# Antibody variants against a bacterial single-stranded DNA-binding protein

The target was a bacterial single-stranded DNA-binding protein: MSHNQFQFIGNLTRDAEVRHSDSGSSRAIFDLAVNRVWRNAAGEKQEQTDFFRIKSFSALAENAGKYLGKGSKVFVQGRVEPTKFEKEGRTEYGIDFIAEEIEYLDTKAPGGQ

The starting binder was an antibody Fv, with heavy and light variable domains: VH: QVQLQESGPGLVKPSETLSLTCTVSGFSIIYIFLHWVRQAPGKGLEWLGVIGPSGIAKYNTPFTSRLTISVDTSKNQFSLKLSSVTAADTAVYYCARSRINAFDHWGQGTLVTVSS VL: EIVLTQSPDFQSVTPKEKVTITCRASQSIMGLLHWYQQKPDQSPKLLIKHASTLVSGIPSRFSGSGSGTDFTLTINSLEAEDAATYYCQQYAALPRTFGQGTKLEIK

Modelled complex:
Amino acid sequence: MSHNQFQFIGNLTRDAEVRHSDSGSSRAIFDLAVNRVWRNAAGEKQEQTDFFRIKSFSALAENAGKYLGKGSKVFVQGRVEPTKFEKEGRTEYGIDFIAEEIEYLDTKAPGGQ
Amino acid sequence: QVQLQESGPGLVKPSETLSLTCTVSGFSIIYIFLHWVRQAPGKGLEWLGVIGPSGIAKYNTPFTSRLTISVDTSKNQFSLKLSSVTAADTAVYYCARSRINAFDHWGQGTLVTVSS
Amino acid sequence: EIVLTQSPDFQSVTPKEKVTITCRASQSIMGLLHWYQQKPDQSPKLLIKHASTLVSGIPSRFSGSGSGTDFTLTINSLEAEDAATYYCQQYAALPRTFGQGTKLEIK
């Protein structure tokens, strides 16, 4: 038995970016600002905003592109996928956050440009 | 194959706590958002709240002081508790799965009557 | 809170007629609206998602349109089995809200 899941609640930092393949399949990318608040050993309140890039596909991507503009608040759940690619003769390792479900909490229309 | 089923007492006395369980089969609740919606007899649908698999819940404003929605992953169940009930809380209560922000699967509903 | 107002509340209709139900939002919700059908003593059933997308398995006589604040559900050539209450529901914000419902009865 295995398990692979991430969950974020956060706000889009800019409009969701949508790309379409030649076959018509859709992919969307957006960055979420996720806030953390804690107290340090001295009892002082600390705050930090973390940024996570979210990838989505198919109907999730199409809807994200239509409806999720900068400042929209969402709950995202999905899987983490490791990545490996060659860059300038070196192997680079990373991770992708792949959305499997997006619950819209407060939407802002994508910019009018 | 995907099924949601509400269960709990059909009769609750005023001022007591209404307690319901949504039992889910055909999929794991760790991957879904679940909503509670109610419908007073002869009336329209009223959204109560949502819970994600992490156990974080959001409630409709009138219910924030009285409503608790929780999850039990070991039993593949969600629950609802509504405290300090009155006759106005008499309704059919539904649990519903949200997928791509749409309620695509609903339980059959369970009538809860608040009466002395 | 986004208020959805449906019109009419109630309509008596003849089979094979075209029926139009409207839903108006108190603020723009773009296209973030679904339509549900509820038959007596049954749970609601999703008909139209994202304002205009017909759900798989729903008859083609049903259609949805609109964006912004004004939305329409249309039933072309009503059938007796379409007697039900219809609800719009927005998902632009929490809390989720429903219209008050439109009940269709067969003459």
């Amino acid at each position: 038995m295995s398990h692979n899941q991430f969950q974020f609640i956060g706000n889009l930092t800019r409009d969701a970016e949508v790309r379409h393949s030649d076959s018509g399949s859709s992919r969307a990318i957006f960055d979420l600002a996720v806030n953390r608040v804690w107290r340090n050993a001295a009892g002082e309140k600390q705050e930090q905003t973390d940024f996570f890039r979210i990838k989505s596909f198919s109907a999730l991507a199409e809807n994200a592109g239509k409806y999720l503009g900068k400042g929209s608040k969402v709950f995202v759940q999905g899987r983490v996928e490791p990545t490996k690619f060659e860059k300038e003769g070196r192997t680079e390792y990373g991770i992708d956050f792949i959305a499997e479900e997006i619950e819209y909490l407060d939407t802002k229309a994508p910019g009018g440009q | 194959q995907v099924q949601l089923q509400e269960s709990g007492p059909g009769l609750v006395k005023p001022s007591e706590t209404l307690s319901l369980t949504c039992t889910v089969s055909g999929f794991s609740i760790i991957y879904i958002f679940l909503h509670w919606v109610r419908q007073a007899p002869g009336k329209g649908l009223e959204w109560l709240g949502v819970i994600g698999p992490s156990g974080i819940a959001k409630y409709n404003t009138p219910f924030t002081s009285r409503l608790t929605i929780s999850v039990d992953t070991s039993k593949n169940q969600f629950s609802l508790k509504l405290s300090s009930v009155t006759a106005a809380d008499t309704a059919v209560y539904y649990c519903a799965r949200s997928r791509i922000n749409a309620f695509d699967h609903w339980g059959q509903g369970t009538l809860v009557t608040v009466s002395s | 809170e986004i208020v959805l107002t449906q019109s009419p509340d109630f309509q008596s209709v003849t089979p094979k007629e075209k029926v139009t139900i409207t839903c108006r939002a108190s603020q723009s919700i773009m296209g973030l609206l679904h339509w549900y059908q509820q038959k007596p003593d049954q749970s609601p059933k999703l008909l139209i998602k994202h304002a205009s997308t017909l759900v798989s398995g729903i008859p083609s006589r049903f259609s949805g349109s609109g964006s912004g604040t004004d939305f329409t559900l249309t039933i072309n050539s009503l059938e007796a089995e379409d007697a039900a209450t219809y609800y719009c529901q927005q998902y632009a914000a929490l809390p989720r809200t429903f219209g008050q419902g439109t009940k269709l009865e067969i003459k």

The site centred on the target strand running from E101 to D106 and the loop after it, which carried T107 and A109. Other strands supplied Q7, I9, F75 and Q77, a helical stretch supplied A59, L60 and Y67, and H3 and Q5 lay near the N-terminus. Numbering is sequential along each chain and follows no antibody scheme. Binder residues are marked heavy or light, and unmarked residues belong to the target.

Every structure and binding outcome here was computed, and none was measured. Each variant was built on and compared with the reference, meaning the best design up to that point.

## CDR-H1, CDR-H3 and the light-chain loops

The first variant, heavy I30Y with light M30W, weakened predicted affinity for the target. In CDR-H1, the tyrosine kept the backbone hydrogen bond to Q5 and added packing against the target's H3. In CDR-L1, the methionine had lain against Y67 and A109, whereas the tryptophan lay along T107, K108 and A109. Leaving Y67 may have cost more than the new contacts returned, but neither edit was tested alone.

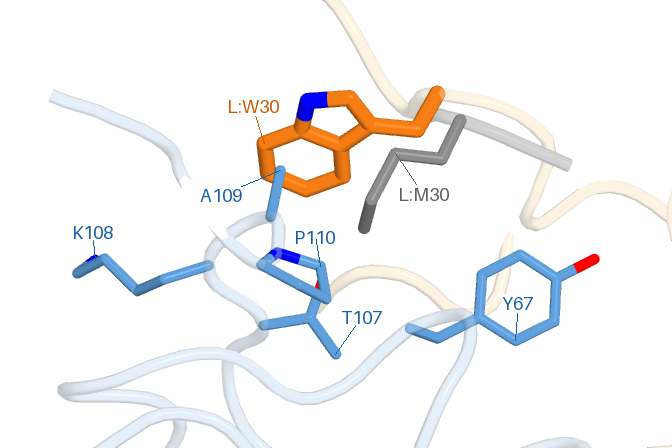
Light M30W is shown with the old side chain in gray, the new one in orange, and target residues Y67, T107, K108, A109 and P110 in blue. Dashes in these pictures mark polar contacts in a single prediction; the text follows the consensus of the predictions, so the two can differ.

Swapping in heavy I32S and heavy N101K left a far weaker predicted binder. Heavy I32 had only grazed Q77, and the serine made no lasting contact. Heavy N101, in CDR-H3, had hydrogen-bonded to the backbone of I102 and Y104 while packing against E103 and Y104. Lysine kept only the Y104 packing, and the backbone bond from heavy I100 to E101 went too. A short amide can both donate and accept hydrogen bonds along a strand, which lysine cannot, so this was probably the more costly edit.

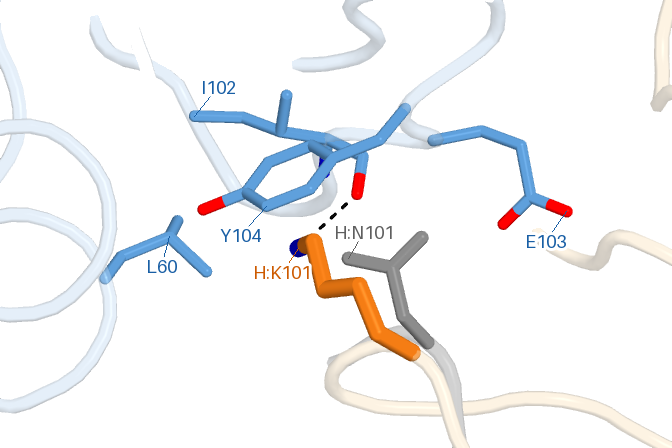
Heavy N101K is shown with target residues L60, I102, E103 and Y104.

From what the model said, heavy I30V with light L94D likely diminished binding a great deal. In the reference, heavy I30 bonded to Q5 through its backbone, and light L94, in CDR-L3, both paired backbones with L105 and packed against it. The variant could not be placed reliably, so its contacts were unknown. A carboxylate beside a leucine would be a poor match, though the valine could not be cleared of blame.

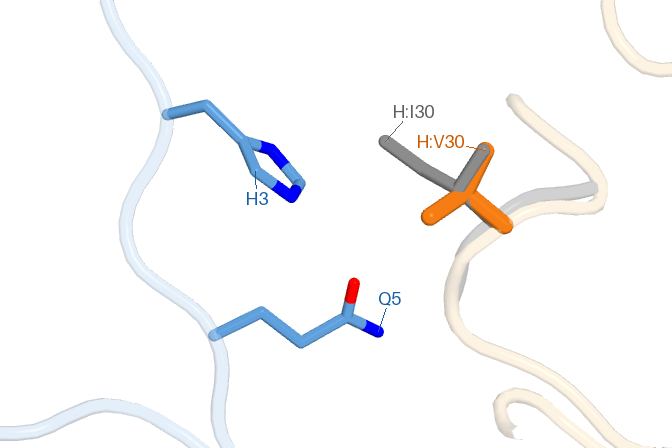
Heavy I30V is shown with target residues H3 and Q5, with the variant laid onto the earlier design's pose.

As a variant of the reference, light L32F was a much weaker binder in the prediction. The leucine, in CDR-L1, had nestled among Y67, Y104 and T107, where helix, strand and loop met. With phenylalanine the model found no dependable binding arrangement, suggesting that the space could not take a larger, rigid ring.

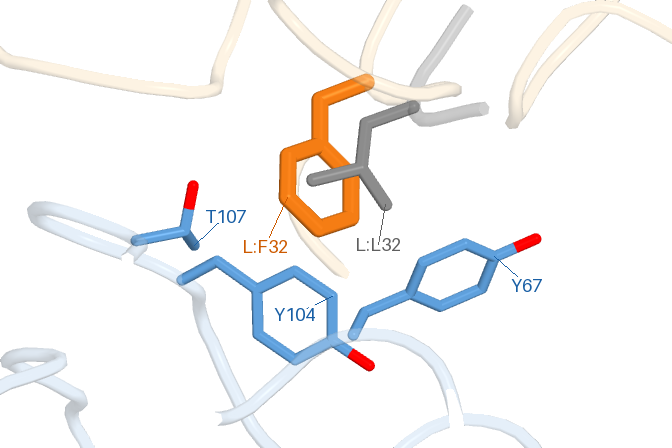
Light L32F is shown with target residues Y67, Y104 and T107.

The thing to know about heavy F33V with light G31L is that it left the modelled interaction about as strong as before. Valine retained the phenylalanine's packing against F75 and E103 but no longer reached E101. The leucine rested against Y67, which the glycine had hardly met, and light H50 joined it there. Light Y91 also traded its contact with Y104 for packing and a hydrogen bond with E103. Gains and losses may have cancelled, and the edits were not kept.

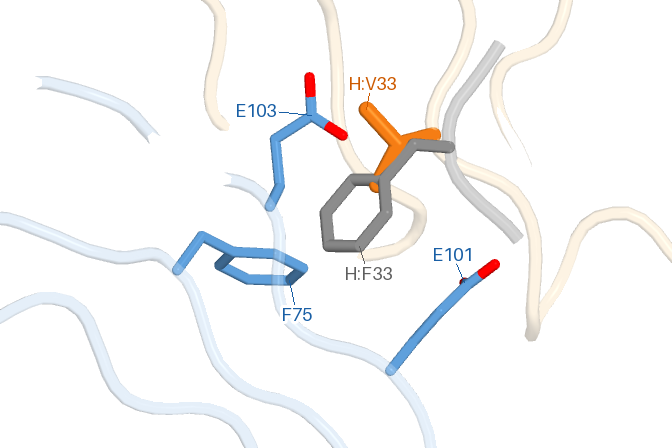
Heavy F33V is shown with target residues F75, E101 and E103.

Frankly, the light L32Y variant looked like a large step backward in predicted binding. The leucine's fit among Y67, Y104 and T107 again gave way to a complex too uncertain to interpret. Two aromatic replacements had now fared alike as single edits, which pointed to size or shape as the problem, with or without a hydroxyl.

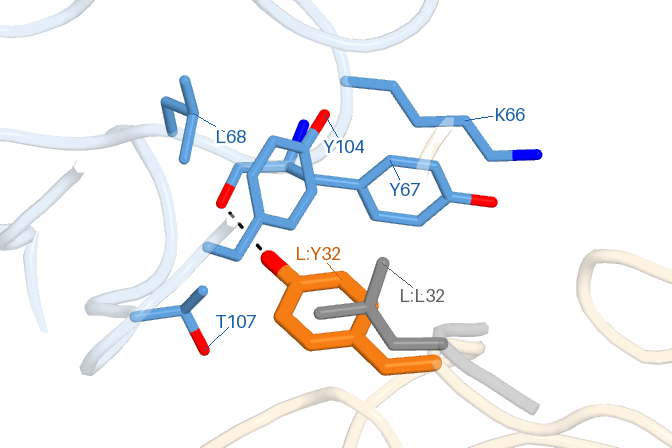
Light L32Y is shown with target residues K66, Y67, L68, Y104 and T107.

As for light R96S, it sharply weakened predicted affinity. This CDR-L3 arginine had formed a salt bridge with E103 and a hydrogen bond to the backbone of Y104. The variant had no trustworthy placement on the target, presumably because serine offers neither the charge nor the reach to do those jobs. The starting design remained the reference.

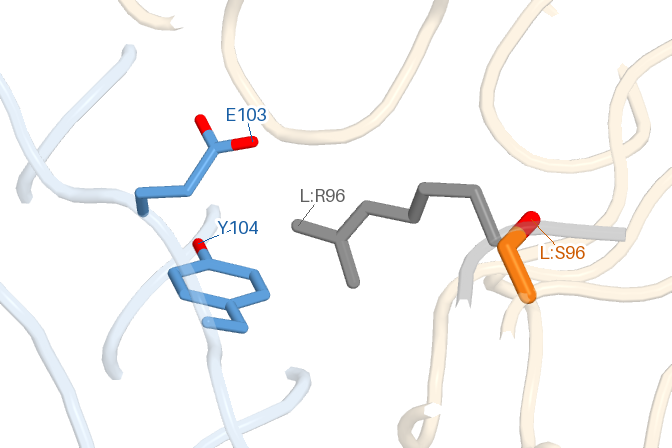
Light R96S is shown with target residues E103 and Y104.

## CDR-H2 and the surface around F75 and L105

Swapping in heavy S54G made the Fv a stronger predicted binder, and this variant became the reference. The serine, in CDR-H2, had only brushed Q7 and F75, and the glycine had no consistent contact, so the contacts did not explain the gain. Glycine permits backbone angles that other residues resist, which may have let the loop settle more comfortably.

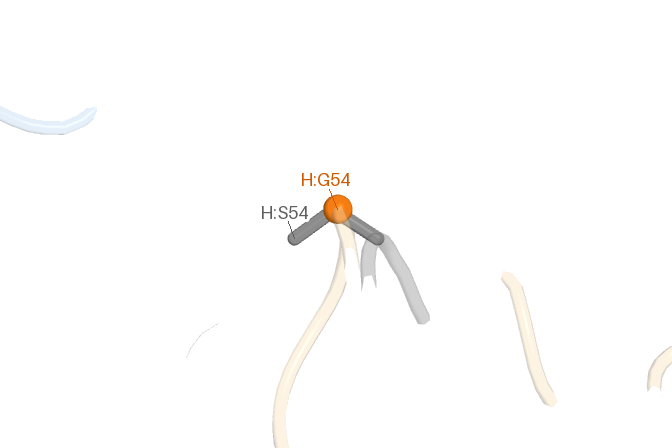
Heavy S54G is shown with the old binder laid onto the new pose and no target residue close enough to be drawn.

According to the model, heavy F33N with light M30W likely diminished binding severely. In the reference, heavy F33 covered F75, E103 and L105, while light M30 lay against Y67 and A109. No reliable complex emerged for the variant. A small polar amide would be a poor substitute for a ring on that partly hydrophobic surface, but light M30W had also appeared in an earlier weaker variant, so either edit could have contributed.

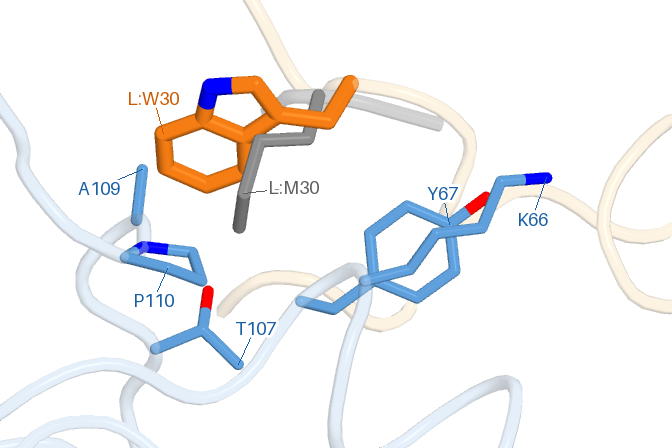
Light M30W is shown with target residues K66, Y67, T107, A109 and P110.

Set against the reference, heavy K58L with heavy I100L was a stronger predicted binder, and both edits were carried forward. The CDR-H2 lysine had found no stable partner, whereas leucine packed against L105. In CDR-H3, the isoleucine had only skimmed E103 in this reference; its replacement reached L60 and made a backbone hydrogen bond to E101. Each edit thus added a leucine-to-leucine contact, a plausible source of the gain, although their shares could not be separated.

The surrounding contacts shifted as well. Heavy H35 gained a hydrogen bond to E103, heavy I30 regained its backbone bond to Q5, and heavy F33 exchanged L105 for E101. Heavy P53 lost its packing against F75, and heavy N101 lost a backbone bond to E103.

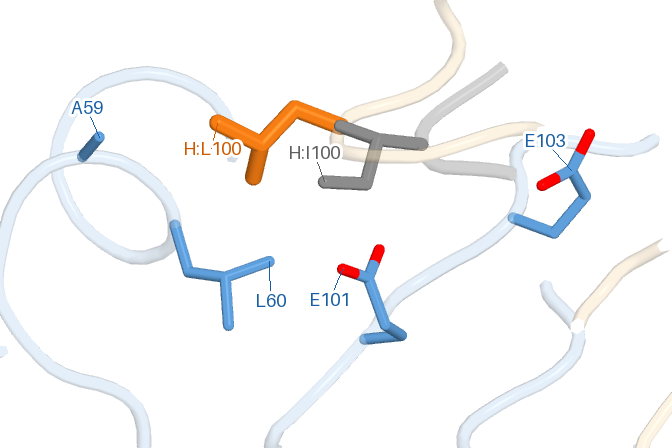
Heavy I100L is shown with target residues A59, L60, E101 and E103.

## Along the target from E101 to T107

The point about heavy R99K is that it left the predicted strength of the interaction essentially alone. The CDR-H3 arginine had formed a salt bridge with E101, while lysine made only glancing contact there. Either that bridge contributed little or a nearby positive charge was enough. The reference kept its arginine.

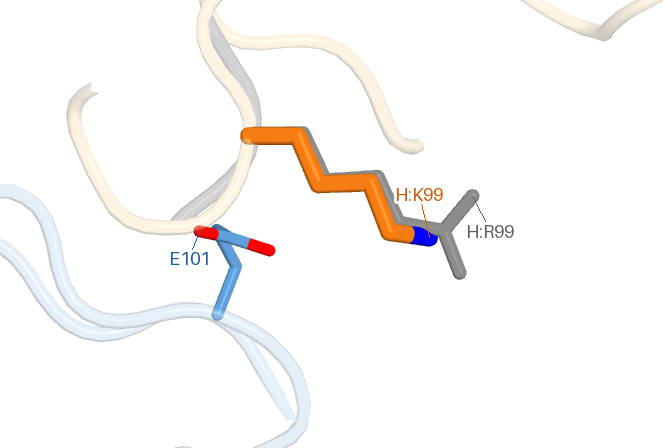
Heavy R99K is shown with target residue E101.

Honestly, light A92S looked like a wash in the model, and it was not kept. Serine preserved the hydrogen bonds that the alanine's backbone made with T107 and added one from its hydroxyl. A polar group has to give up bonds to water when it bonds to a partner, which may be why the addition brought no clear benefit.

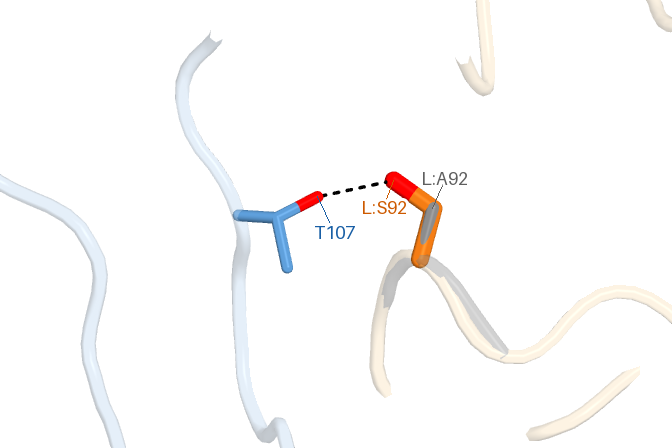
Light A92S is shown with target residue T107.

Heavy I30H with heavy F33K, for its part, weakened predicted affinity. Histidine behaved like the earlier tyrosine, keeping the backbone bond to Q5 and leaning on the target's H3. Lysine still lay against F75 and E103, but it lost the ring's contacts with Q77 and E101 and formed no salt bridge with either glutamate. The heavy H35 bond to E103 also disappeared, as did the packing of heavy I56 against F75 and heavy L100 against L60. A hydrophobic residue at heavy 33 may help seat the neighbouring loops, though the paired edit left that uncertain.

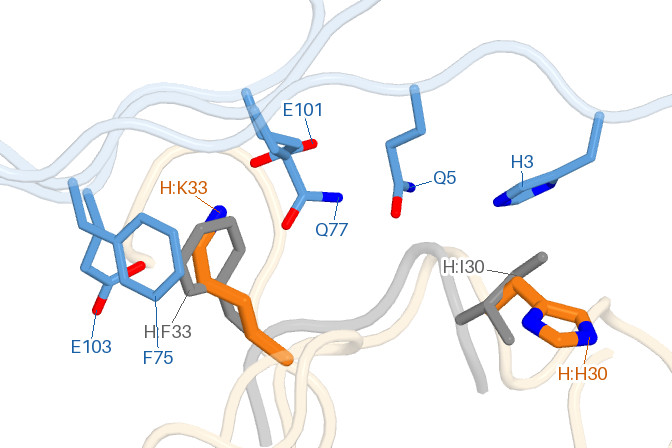
Heavy F33K and heavy I30H are shown with target residues H3, Q5, F75, Q77, E101 and E103.

Putting in light Y91S gave a stronger predicted binder, which became the reference. The CDR-L3 tyrosine had packed against Y104, and serine scarcely reached it, but heavy L100 gained contact with A59. Removing the bulky ring may have allowed CDR-H3 to sit better against the helix, at the price of a direct contact.

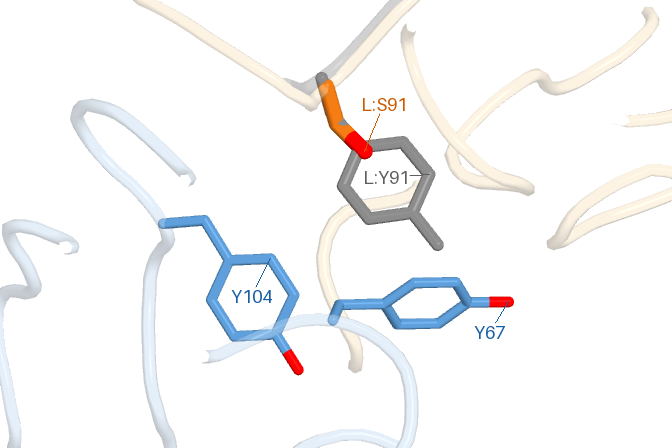
Light Y91S is shown with target residues Y67 and Y104.

## The CDR-H1 rim near Q5 and Q77

Going by the model, heavy Y31L with heavy L58M likely had no real effect on binding. The tyrosine had made only faint contact with H3, Q5 and Q77 on the target, and leucine was just as tentative with Q5 and Q77. Methionine kept the L105 contact and extended to F75, which heavy P53 also met again. The extra packing brought no evident advantage, and neither edit was retained.

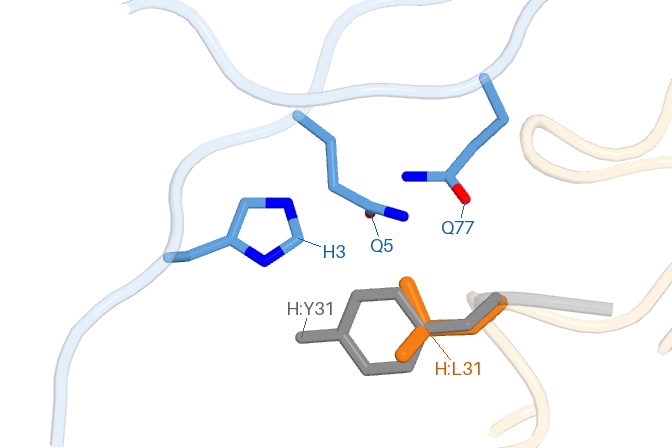
Heavy Y31L is shown with target residues H3, Q5 and Q77.

As a variant of the reference, heavy Y31L with light R96N was a far weaker predicted binder. The leucine stayed marginal, brushing Q77, E100 and E101. The asparagine had no persistent target contact, so the arginine's salt bridge to E103 and its bond to the Y104 backbone were both gone. Since heavy Y31L had been tolerated in the preceding variant and light R96S had been very damaging alone, loss of the arginine was the likely cause.

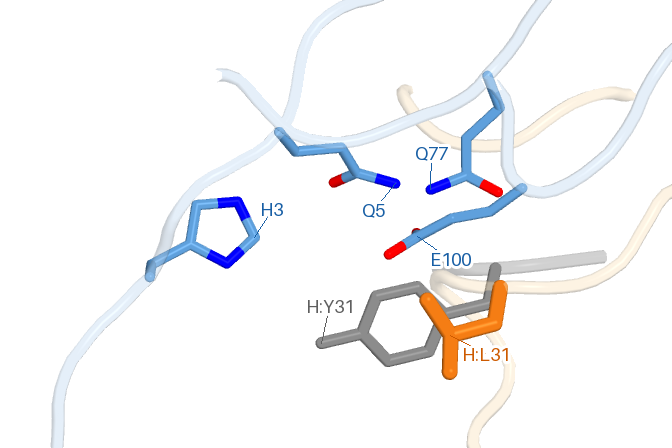
Heavy Y31L is shown with target residues H3, Q5, Q77 and E100.

The thing to know about heavy Y31F is that it left computed binding about where it was. Phenylalanine settled against Q5, where tyrosine had only grazed that residue and its neighbours H3 and Q77. The position appeared to contribute little with either ring, and the reference stood.

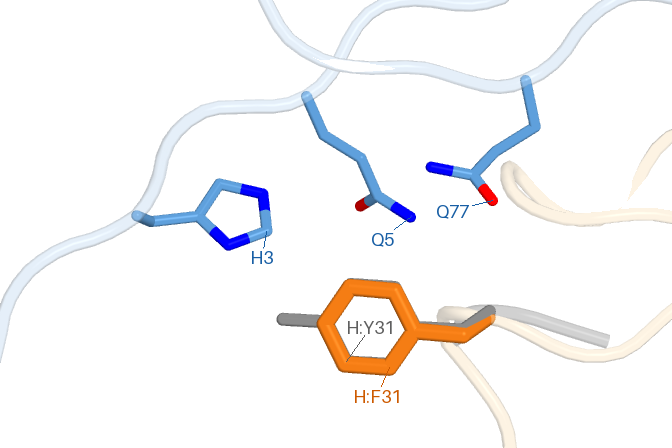
Heavy Y31F is shown with target residues H3, Q5 and Q77.

## The interface as a whole

The best design carried heavy S54G, heavy K58L, heavy I100L and light Y91S. It was predicted to bind far better than the start, and its interface was modelled with confidence.

Its sequence was: VH: QVQLQESGPGLVKPSETLSLTCTVSGFSIIYIFLHWVRQAPGKGLEWLGVIGPGGIALYNTPFTSRLTISVDTSKNQFSLKLSSVTAADTAVYYCARSRLNAFDHWGQGTLVTVSS VL: EIVLTQSPDFQSVTPKEKVTITCRASQSIMGLLHWYQQKPDQSPKLLIKHASTLVSGIPSRFSGSGSGTDFTLTINSLEAEDAATYYCQQSAALPRTFGQGTKLEIK

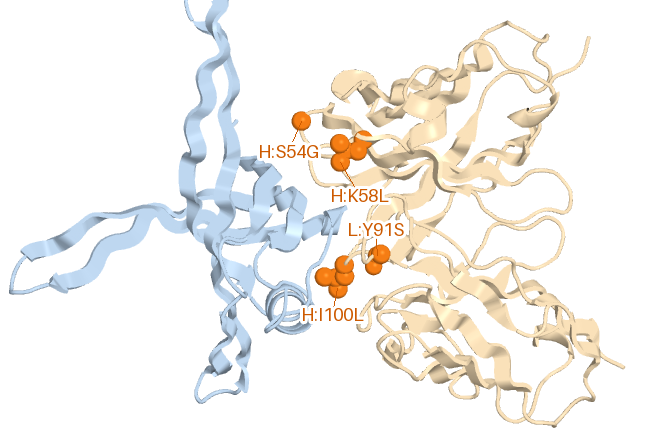
The whole final complex is shown with the target in pale blue, the binder in pale orange, and the side chains that differ from the start as orange spheres.

The predictions favoured a binder that met the E101 to T107 stretch with well-placed polar groups. The clearest requirement was arginine at light 96, reaching both the E103 carboxylate and the Y104 backbone. Asparagine at heavy 101 appeared to matter for its bonds to the strand backbone, while heavy H35 and heavy S98 also bonded to E103. Light A92 and light L94 paired their backbones with T107 and L105, and heavy 99 accepted either arginine or lysine near E101.

Around that polar centre, the predictions favoured hydrophobic side chains of moderate size: leucine at light 32 among Y67, Y104 and T107, leucine at heavy 100 against A59 and L60, and leucine or methionine at heavy 58 against L105. Paired edits also suggested keeping leucine at light 94, methionine at light 30 and a nonpolar residue at heavy 33 over F75. Small residues were preferred at heavy 54 and light 91, namely glycine and serine, despite making less contact themselves.

The changes most clearly disfavoured were an aromatic ring at light 32 and a short, neutral side chain at light 96. With less certainty, the same went for lysine at heavy 101, aspartate at light 94, tryptophan at light 30, and asparagine or lysine at heavy 33. Extra contacts from heavy 31 or light 92 offered no predicted gain.